Biochemist: The target is a bacterial protein containing an L,D-transpeptidase catalytic domain, and the binder is a 63-residue minibinder.

Target sequence: MQQRLSDLGYWNGTPDGQYGGLTAQAVMALQKAAGLGRDGVYGPSTRQALKAGVRPVSRIGGTGIEIDKARQLLLVVRGGAVTMVLNTSTGSGQPYTSGGVEYTATTPVGTYSVFRSVDHLDKGPLGDLWRPRYFNGGIAVHGAGSVPGYPASHGCARVTNAAMDMIWATNTMPIGSRVVVY

Starting binder: VIDPEEELRDMPEFMRKMMERAREIIEEAMEKGISLEEFMRRMMELLRQFMQAMAGFGKPHIQ

Predicted complex (target, then binder):
């Protein structure tokens, strides 16, 4: 299971034969790609999707990061091919108040470039961001303690802290990387 | 409060990356003969992304 997930691009850390939090995240990403329930539990329908080799296809081609809001997936694309798939949680679409002003928790559609990064916990008024890679004003891809199957952020694309550490270690989205949100 | 030095730390590398992408567009136009319309479209999109990123420096964090 873990090796098959990794072979299809669903990142789950280092396969160790144990069903941990990272494996559940990768299973959830497969479920999202397959249009299944997003519970992170390896059941019969999920096993069938894995056997079938279900994986997302790059929508925009080229090289960079794709953020698929409908599926809540972050895709690493190289030469038009999806090389890695991460579970993500983007803006919830819900109202929130900050500094007495009401906002909508939106991750805006568009094409962006990574222009700023912080190699540590970046403290903010709406919560802390683990090692963020900023692409649109105050909106970044960043590590978080919990990444549910549905959009739950104020606008950032959240990934697990471990996935964000991997992004930094492998230089997956350095300064200048293309980020496309759809 | 954002430290201005920390906020702008990545600016030089961002500038280098944008110039590299501009050079790649120019090289492709010279080597593969892309149309003037396509060349201008790519250059204007690069400028748009540059300007969008410049406006992002100093923006408050969102979580």
């Amino acid at each position: 299971m873990q090796q098959r997930l990794s072979d299809l691009g669903y990142w789950n850390g280092t396969p160790d034969g144990q069903y941990g939090g990272l494996t559940a995240q990768a299973v959830m990403a497969l479920q999202k790609a397959a249009g299944l329930g997003r519970d992170g539990v390896y059941g019969p329908s999920t096993r069938q999707a894995l056997k079938a080799g279900v994986r997302p296809v790059s929508r925009i081609g080229g090289t960079g990061i794709e953020i698929d809001k409908a599926r809540q997936l972050l895709l690493v694309v190289r030469g038009g091919a999806v090389t890695m798939v991460l579970n993500t949680s983007t803006g919830s679409g819900q109202p929130y108040t900050s500094g007495g002003v009401e906002y909508t928790a939106t991750t805006p559609v568009g094409t962006y470039s990574v222009f700023r990064s912080v190699d540590h916990l970046d403290k903010g008024p709406l919560g802390d961001l683990w090692r963020p890679r900023y692409f649109n004003g105050g909106i970044a891809v960043h590590g978080a303690g919990s990444v549910p199957g549905y959009p739950a952020s104020h606008g950032c694309a959240r990934v697990t802290n471990a996935a964000m550490d991997m992004i930094w270690a492998t230089n997956t989205m350095p300064i200048g990387s293309r980020v496309v949100v759809y | 409060v954002i430290d201005p030095e920390e906020e702008l730390r990545d600016m030089p590398e961002f500038m280098r990356k944008m110039m590299e992408r501009a050079r790649e567009i120019i090289e492709e136009a010279m080597e593969k003969g892309i149309s003037l319309e396509e060349f201008m479209r790519r250059m204007m999109e690069l400028l748009r992304q540059f300007m969008q990123a410049m406006a992002g420096f100093g923006k408050p964090h969102i979580q």

Where is the site?

Structural biologist: The binder's two helices lie against the target's strand from Thr111 to Ser117 and nearby Ile175 and Gly176. Its tail reaches toward the target's His154 and Arg158. All structures and binding effects here are computed rather than measured, and may be mistaken.

Biochemist: We compare each candidate with the best so far, the reference. Does M18L hurt binding?

Structural biologist: Yes, it is predicted to. Met18, in helix 1, only grazes the target's Ser113 and Gly176, yet leucine leaves no reliable pose. Perhaps a branched side chain fits less easily than flexible methionine.

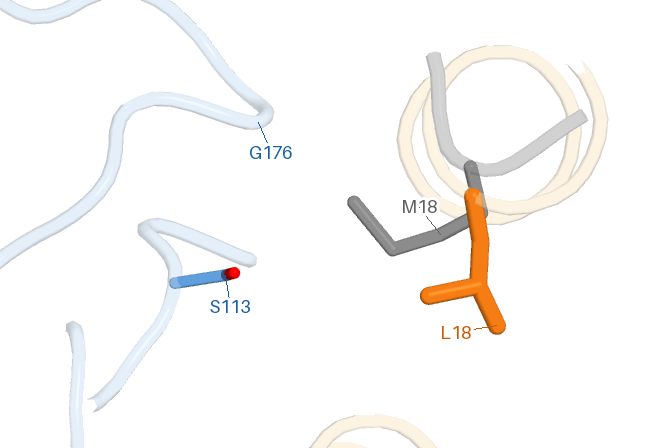
M18L beside target Ser113 and Gly176, with the old side chain gray, the new one orange and target residues blue. In every panel, a dashed line is a polar contact in that particular model; the discussion ignores those that don't recur across predictions.

Biochemist: What would you expect G56P to do to binding?

Structural biologist: Probably weaken it. Gly56, in helix 2, skims the target's Phe115 and Gly137, and with proline the placement becomes uncertain. Proline may distort the end of the helix.

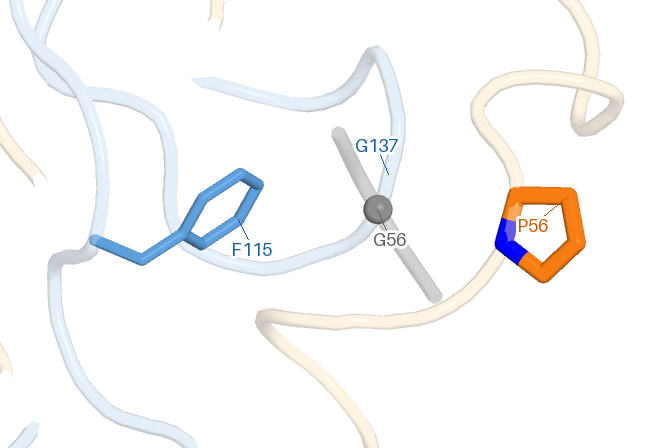
G56P, laid onto the reference pose, near target Phe115 and Gly137.

Biochemist: Does binding rise after R21Q+Q63D?

Structural biologist: Yes, predicted binding rises, and this becomes the reference. In helix 1, Gln21 keeps arginine's hydrogen bond to the target's Gly176 backbone but loses the one to Ser113. At the tail's tip, Gln63 hydrogen-bonds to the target's Arg158, whereas Asp63 forms a salt bridge with it and adds hydrogen bonds to His142 and the Gly155 and Cys156 backbone. Charge pairing is a plausible cause, though neither mutation is tested alone.

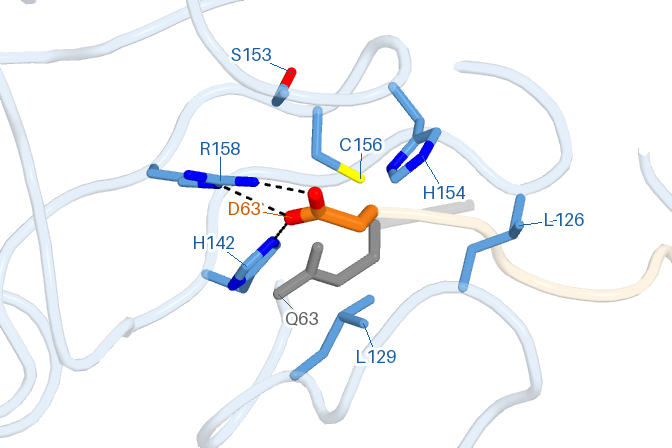
Q63D among target His142, His154, Cys156 and Arg158.

Biochemist: Does A53G strengthen or weaken the complex?

Structural biologist: It strengthens the modelled complex and is carried forward. Ala53, in helix 2, rests on the target's Phe115, which glycine hardly reaches. Meanwhile the binder's Met18 settles against target Ser113, and its Val1 and Arg9 gain hydrogen bonds. Removing the methyl may let the helices seat better.

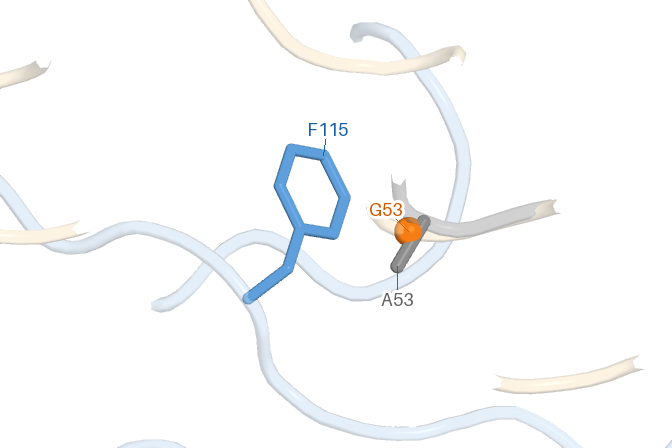
A53G beside target Phe115.

Biochemist: Does H61S+I62S hurt binding?

Structural biologist: Yes, severely, in the prediction. In the tail, His61 lies against the target's Asp122, Leu129 and Tyr134, and Ile62 against Leu126, Ile139 and His154. With two serines there is no dependable pose. Small polar side chains probably cannot cover this partly hydrophobic surface, but I cannot divide the blame.

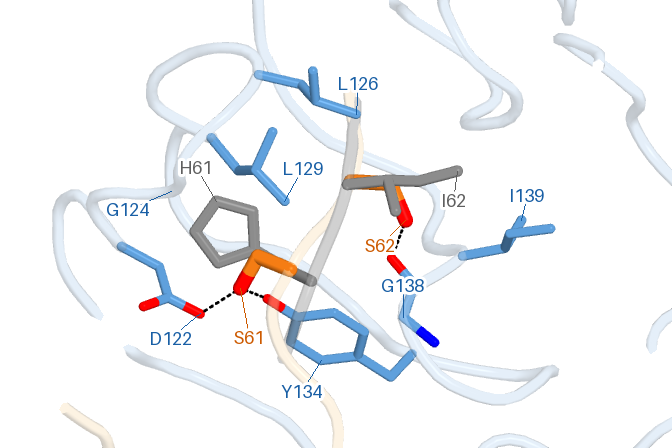
H61S+I62S near target Asp122, Leu126, Leu129, Tyr134 and Ile139.

Biochemist: What do you expect from E7K+F14H?

Structural biologist: Probably much weaker binding, with no settled pose. In helix 1, Glu7 forms a salt bridge with the target's Arg116, and Phe14 covers Val114, Phe115 and Ile175. Lysine would bring like charges together, and histidine would put a polar ring on a greasy patch. Either could be responsible.

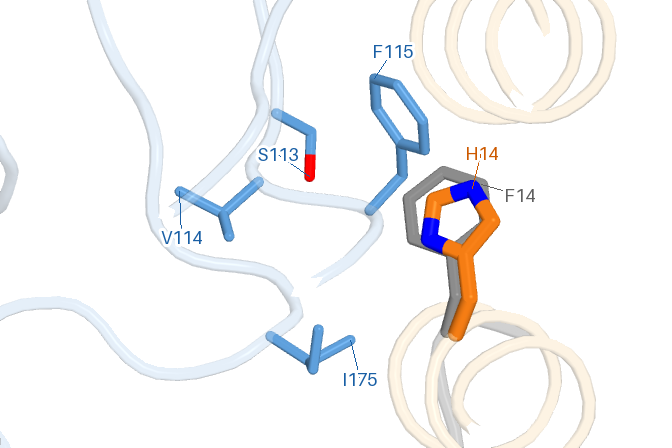
F14H beside target Val114, Phe115 and Ile175.

Biochemist: Does binding rise after V1F?

Structural biologist: No, predicted binding stays about flat, so Val1 remains. Both residues hydrogen-bond to the target's Asp122 and Lys123 through the binder's N-terminal backbone, which may be why the side chain matters little.

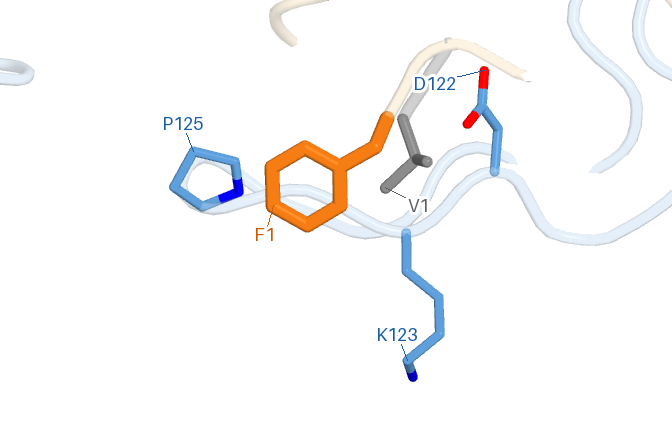
V1F near target Asp122, Lys123 and Pro125.

Biochemist: Does R48S strengthen or weaken the complex?

Structural biologist: Neither, by the prediction, and Arg48 stays. This helix 2 arginine hydrogen-bonds to the target's Thr111 backbone, while serine makes no lasting contact. The binder's Gln52 takes over that bond and its Glu45 meets Thr111, so neighbours may compensate.

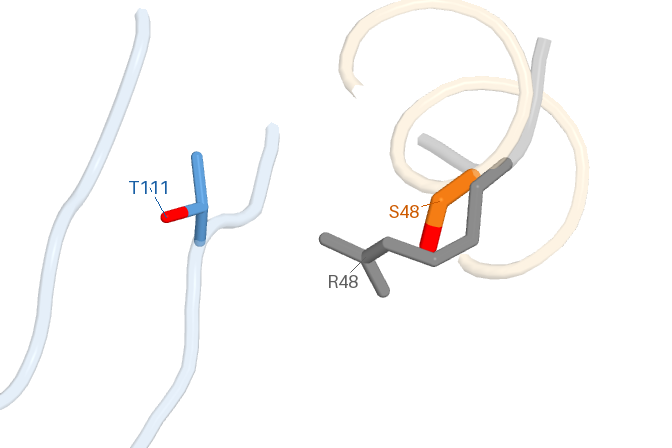
R48S near target Thr111.

Biochemist: Does G53M hurt binding?

Structural biologist: Yes, the predicted loss is large. Methionine presses on the target's Phe115, which glycine only brushes, but the binder's Val1, Met18 and Gln21 all lose contacts. Glycine also beats alanine here, so I infer that bulk props the binder away from the target.

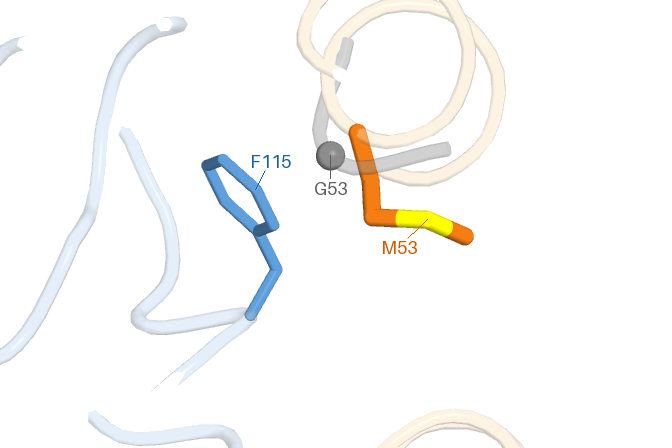
G53M against target Phe115.

Biochemist: What should F14R+Q52Y do?

Structural biologist: Probably weaken binding greatly, as no convincing pose emerges. Arginine puts a charge where Phe14 meets the target's hydrophobic patch. In helix 2, tyrosine replaces a glutamine that lies on target Tyr112 and hydrogen-bonds to Asn136, and the ring may be too bulky. Their effects cannot be separated.

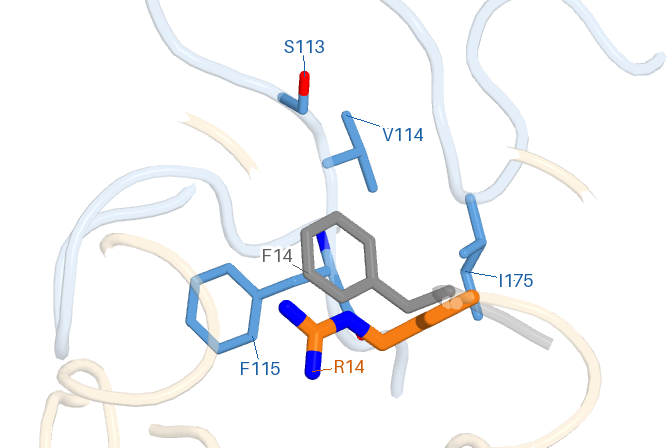
F14R, laid onto the reference pose, near target Val114, Phe115 and Ile175.

Biochemist: Does binding rise after D10A?

Structural biologist: No, it is predicted to fall. Asp10, in helix 1, touches the target's Arg116 and Ile175 and hydrogen-bonds to the Ser117 backbone. Alanine keeps only the Arg116 contact, and the binder also loses Glu7's salt bridge and Arg9's hydrogen bond. Aspartate seems to position this whole stretch.

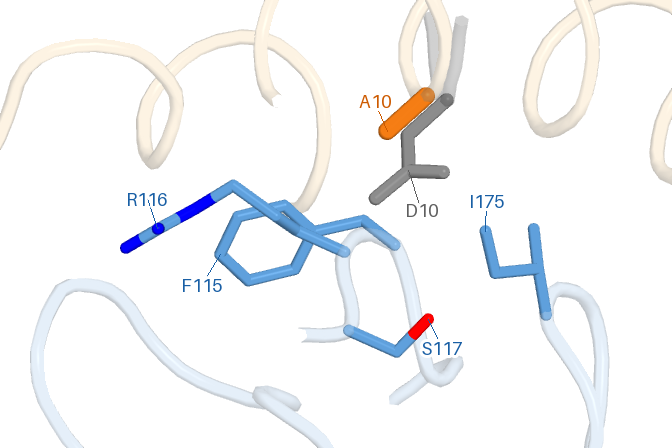
D10A near target Arg116, Ser117 and Ile175.

Biochemist: Does F57R strengthen or weaken the complex?

Structural biologist: It greatly weakens the modelled complex. Phe57, just past helix 2, lies on the target's Phe115 and Arg116. Arginine still touches Phe115 and adds a hydrogen bond to its backbone, but leaves Arg116. Losing the ring and bringing two positive charges close probably outweigh that bond.

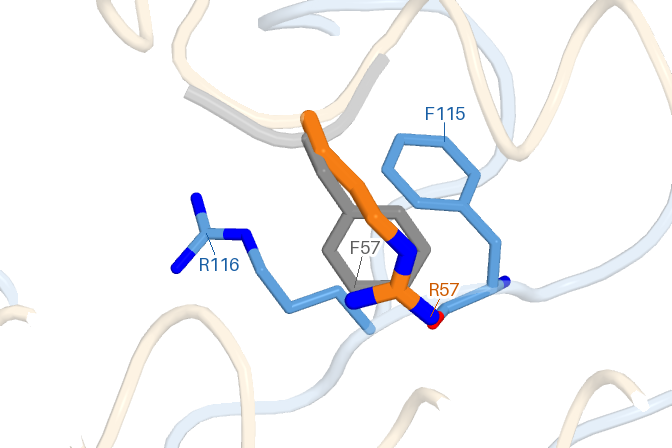
F57R beside target Phe115 and Arg116.

Biochemist: Does K17R+Q52K hurt binding?

Structural biologist: No, predicted binding is essentially unchanged, and the reference stands. In helix 1, Arg17 touches the target's Ile175 and Gly176 just as lysine does. Lys52 stays on target Tyr112 but trades glutamine's hydrogen bond to Asn136 for one to the Thr111 backbone, which the binder's Arg48 gives up. It looks like an even exchange.

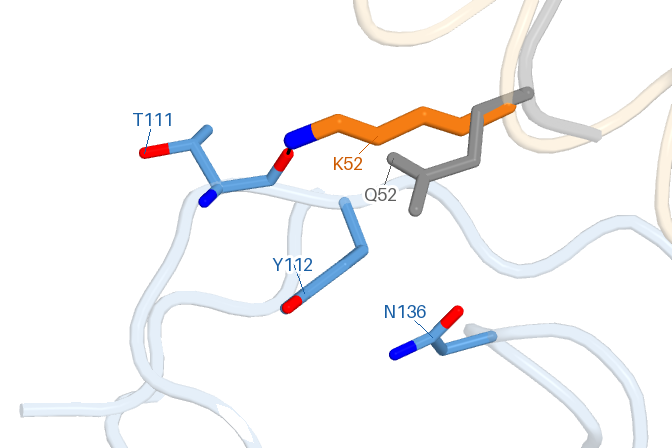
Q52K near target Thr111, Tyr112 and Asn136.

Biochemist: What would you expect of D10W?

Structural biologist: Probably much weaker binding. Tryptophan keeps aspartate's contacts, including a hydrogen bond to the target's Ser117 backbone, and packs on Ser117 too. However, the binder's Glu6 loses its bond to target His120, and its Glu7 stops packing on Arg116. Considering alanine as well, this spot seems to suit something compact and acidic.

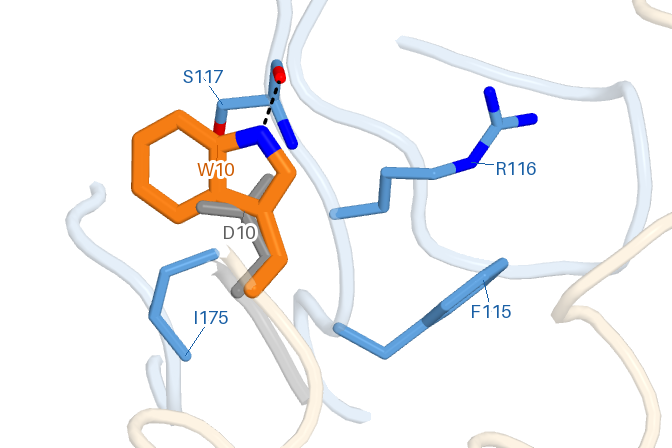
D10W near target Arg116, Ser117 and Ile175.

Biochemist: Does binding rise after H61P?

Structural biologist: Yes, computed binding rises, giving a new reference. Proline gives up histidine's hydrogen bonds to the target's Asp122 and Lys123 backbone but stays on Leu129 and Tyr134. The binder's Ile62 shifts onto target Gly138, away from Leu126, Ile139 and Gly155. These contacts do not explain the gain, though proline may stiffen the tail in a useful shape.

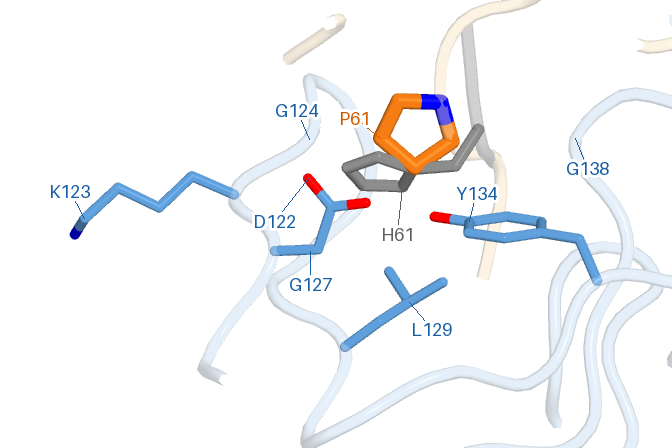
H61P among target Asp122, Lys123, Leu129 and Tyr134.

Biochemist: Does F14W+Q52Y strengthen or weaken the complex?

Structural biologist: It is predicted to weaken it greatly, leaving no trustworthy pose. Tryptophan may overfill Phe14's place on the target's Val114, Phe115 and Ile175, or tyrosine may crowd target Tyr112, where Gln52 rests. Neither mutation is tested by itself.

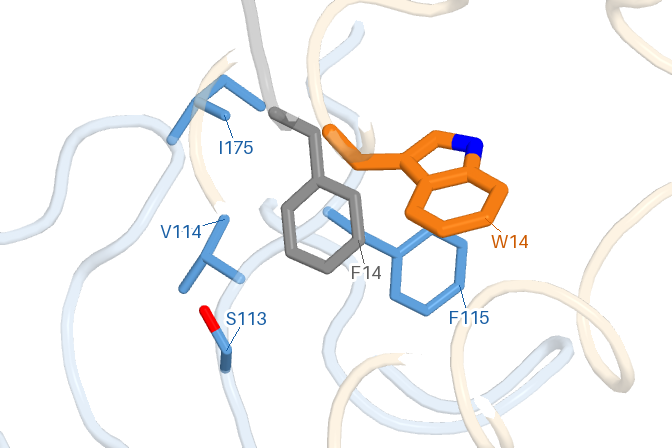
F14W beside target Val114, Phe115 and Ile175.

Biochemist: Does E13V+Q21N hurt binding?

Structural biologist: No, the prediction hardly moves, so neither is kept. In helix 1, Val13 touches the target's Ile175 as glutamate does, and Asn21 preserves glutamine's hydrogen bond to the Gly176 backbone. The binder's Lys17 slips off Gly176 at no evident cost.

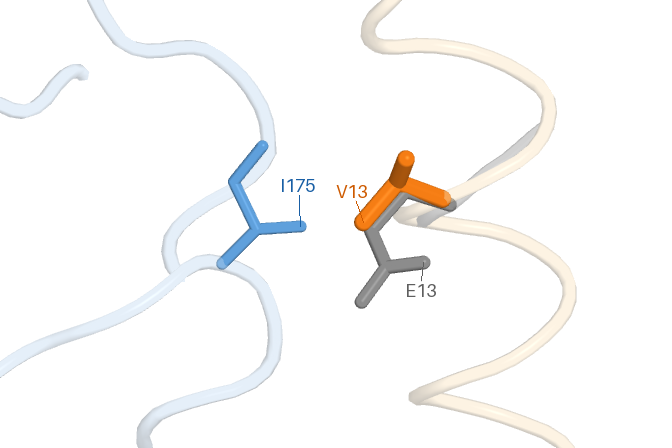
E13V beside target Ile175.

Biochemist: Which design is best overall?

Structural biologist: The one carrying R21Q+A53G+H61P+Q63D. It is predicted to bind far better than the start, with a confidently modelled interface.

Its sequence: VIDPEEELRDMPEFMRKMMEQAREIIEEAMEKGISLEEFMRRMMELLRQFMQGMAGFGKPPID

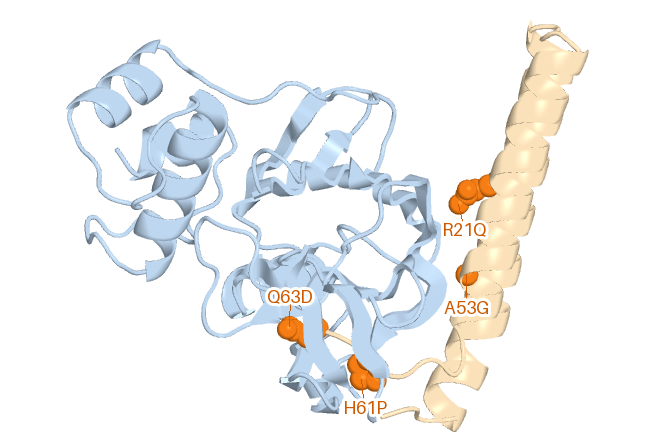
The final complex, with the target pale blue, the binder pale orange and side chains that differ from the start as orange spheres.

Biochemist: What does this target want from a binder?

Structural biologist: The predictions favor hydrophobic cover around the target's Phe115, supplied by the binder's Phe14 and Phe57, although Phe14 is only ever changed alongside another residue. They favor glycine at binder position 53, apparently for clearance, and retaining Met18 and Gly56. Acidic residues suit the target's arginines: Glu7 and compact Asp10 by Arg116, and Asp63 by Arg158, with the evidence clearest for Asp10. In the tail, they favor Pro61 on the target's Leu129 and Tyr134, followed by Ile62.

Binder positions 1, 13, 17, 21 and 48 appear tolerant of the substitutions tried, and 52 accepts lysine in the pair tested. The predictions argue against bulk at 10 or 53, proline at 56, positive charge near the target's Arg116, and serines at both 61 and 62. An added contact is a poor bargain when the binder loses its fit elsewhere.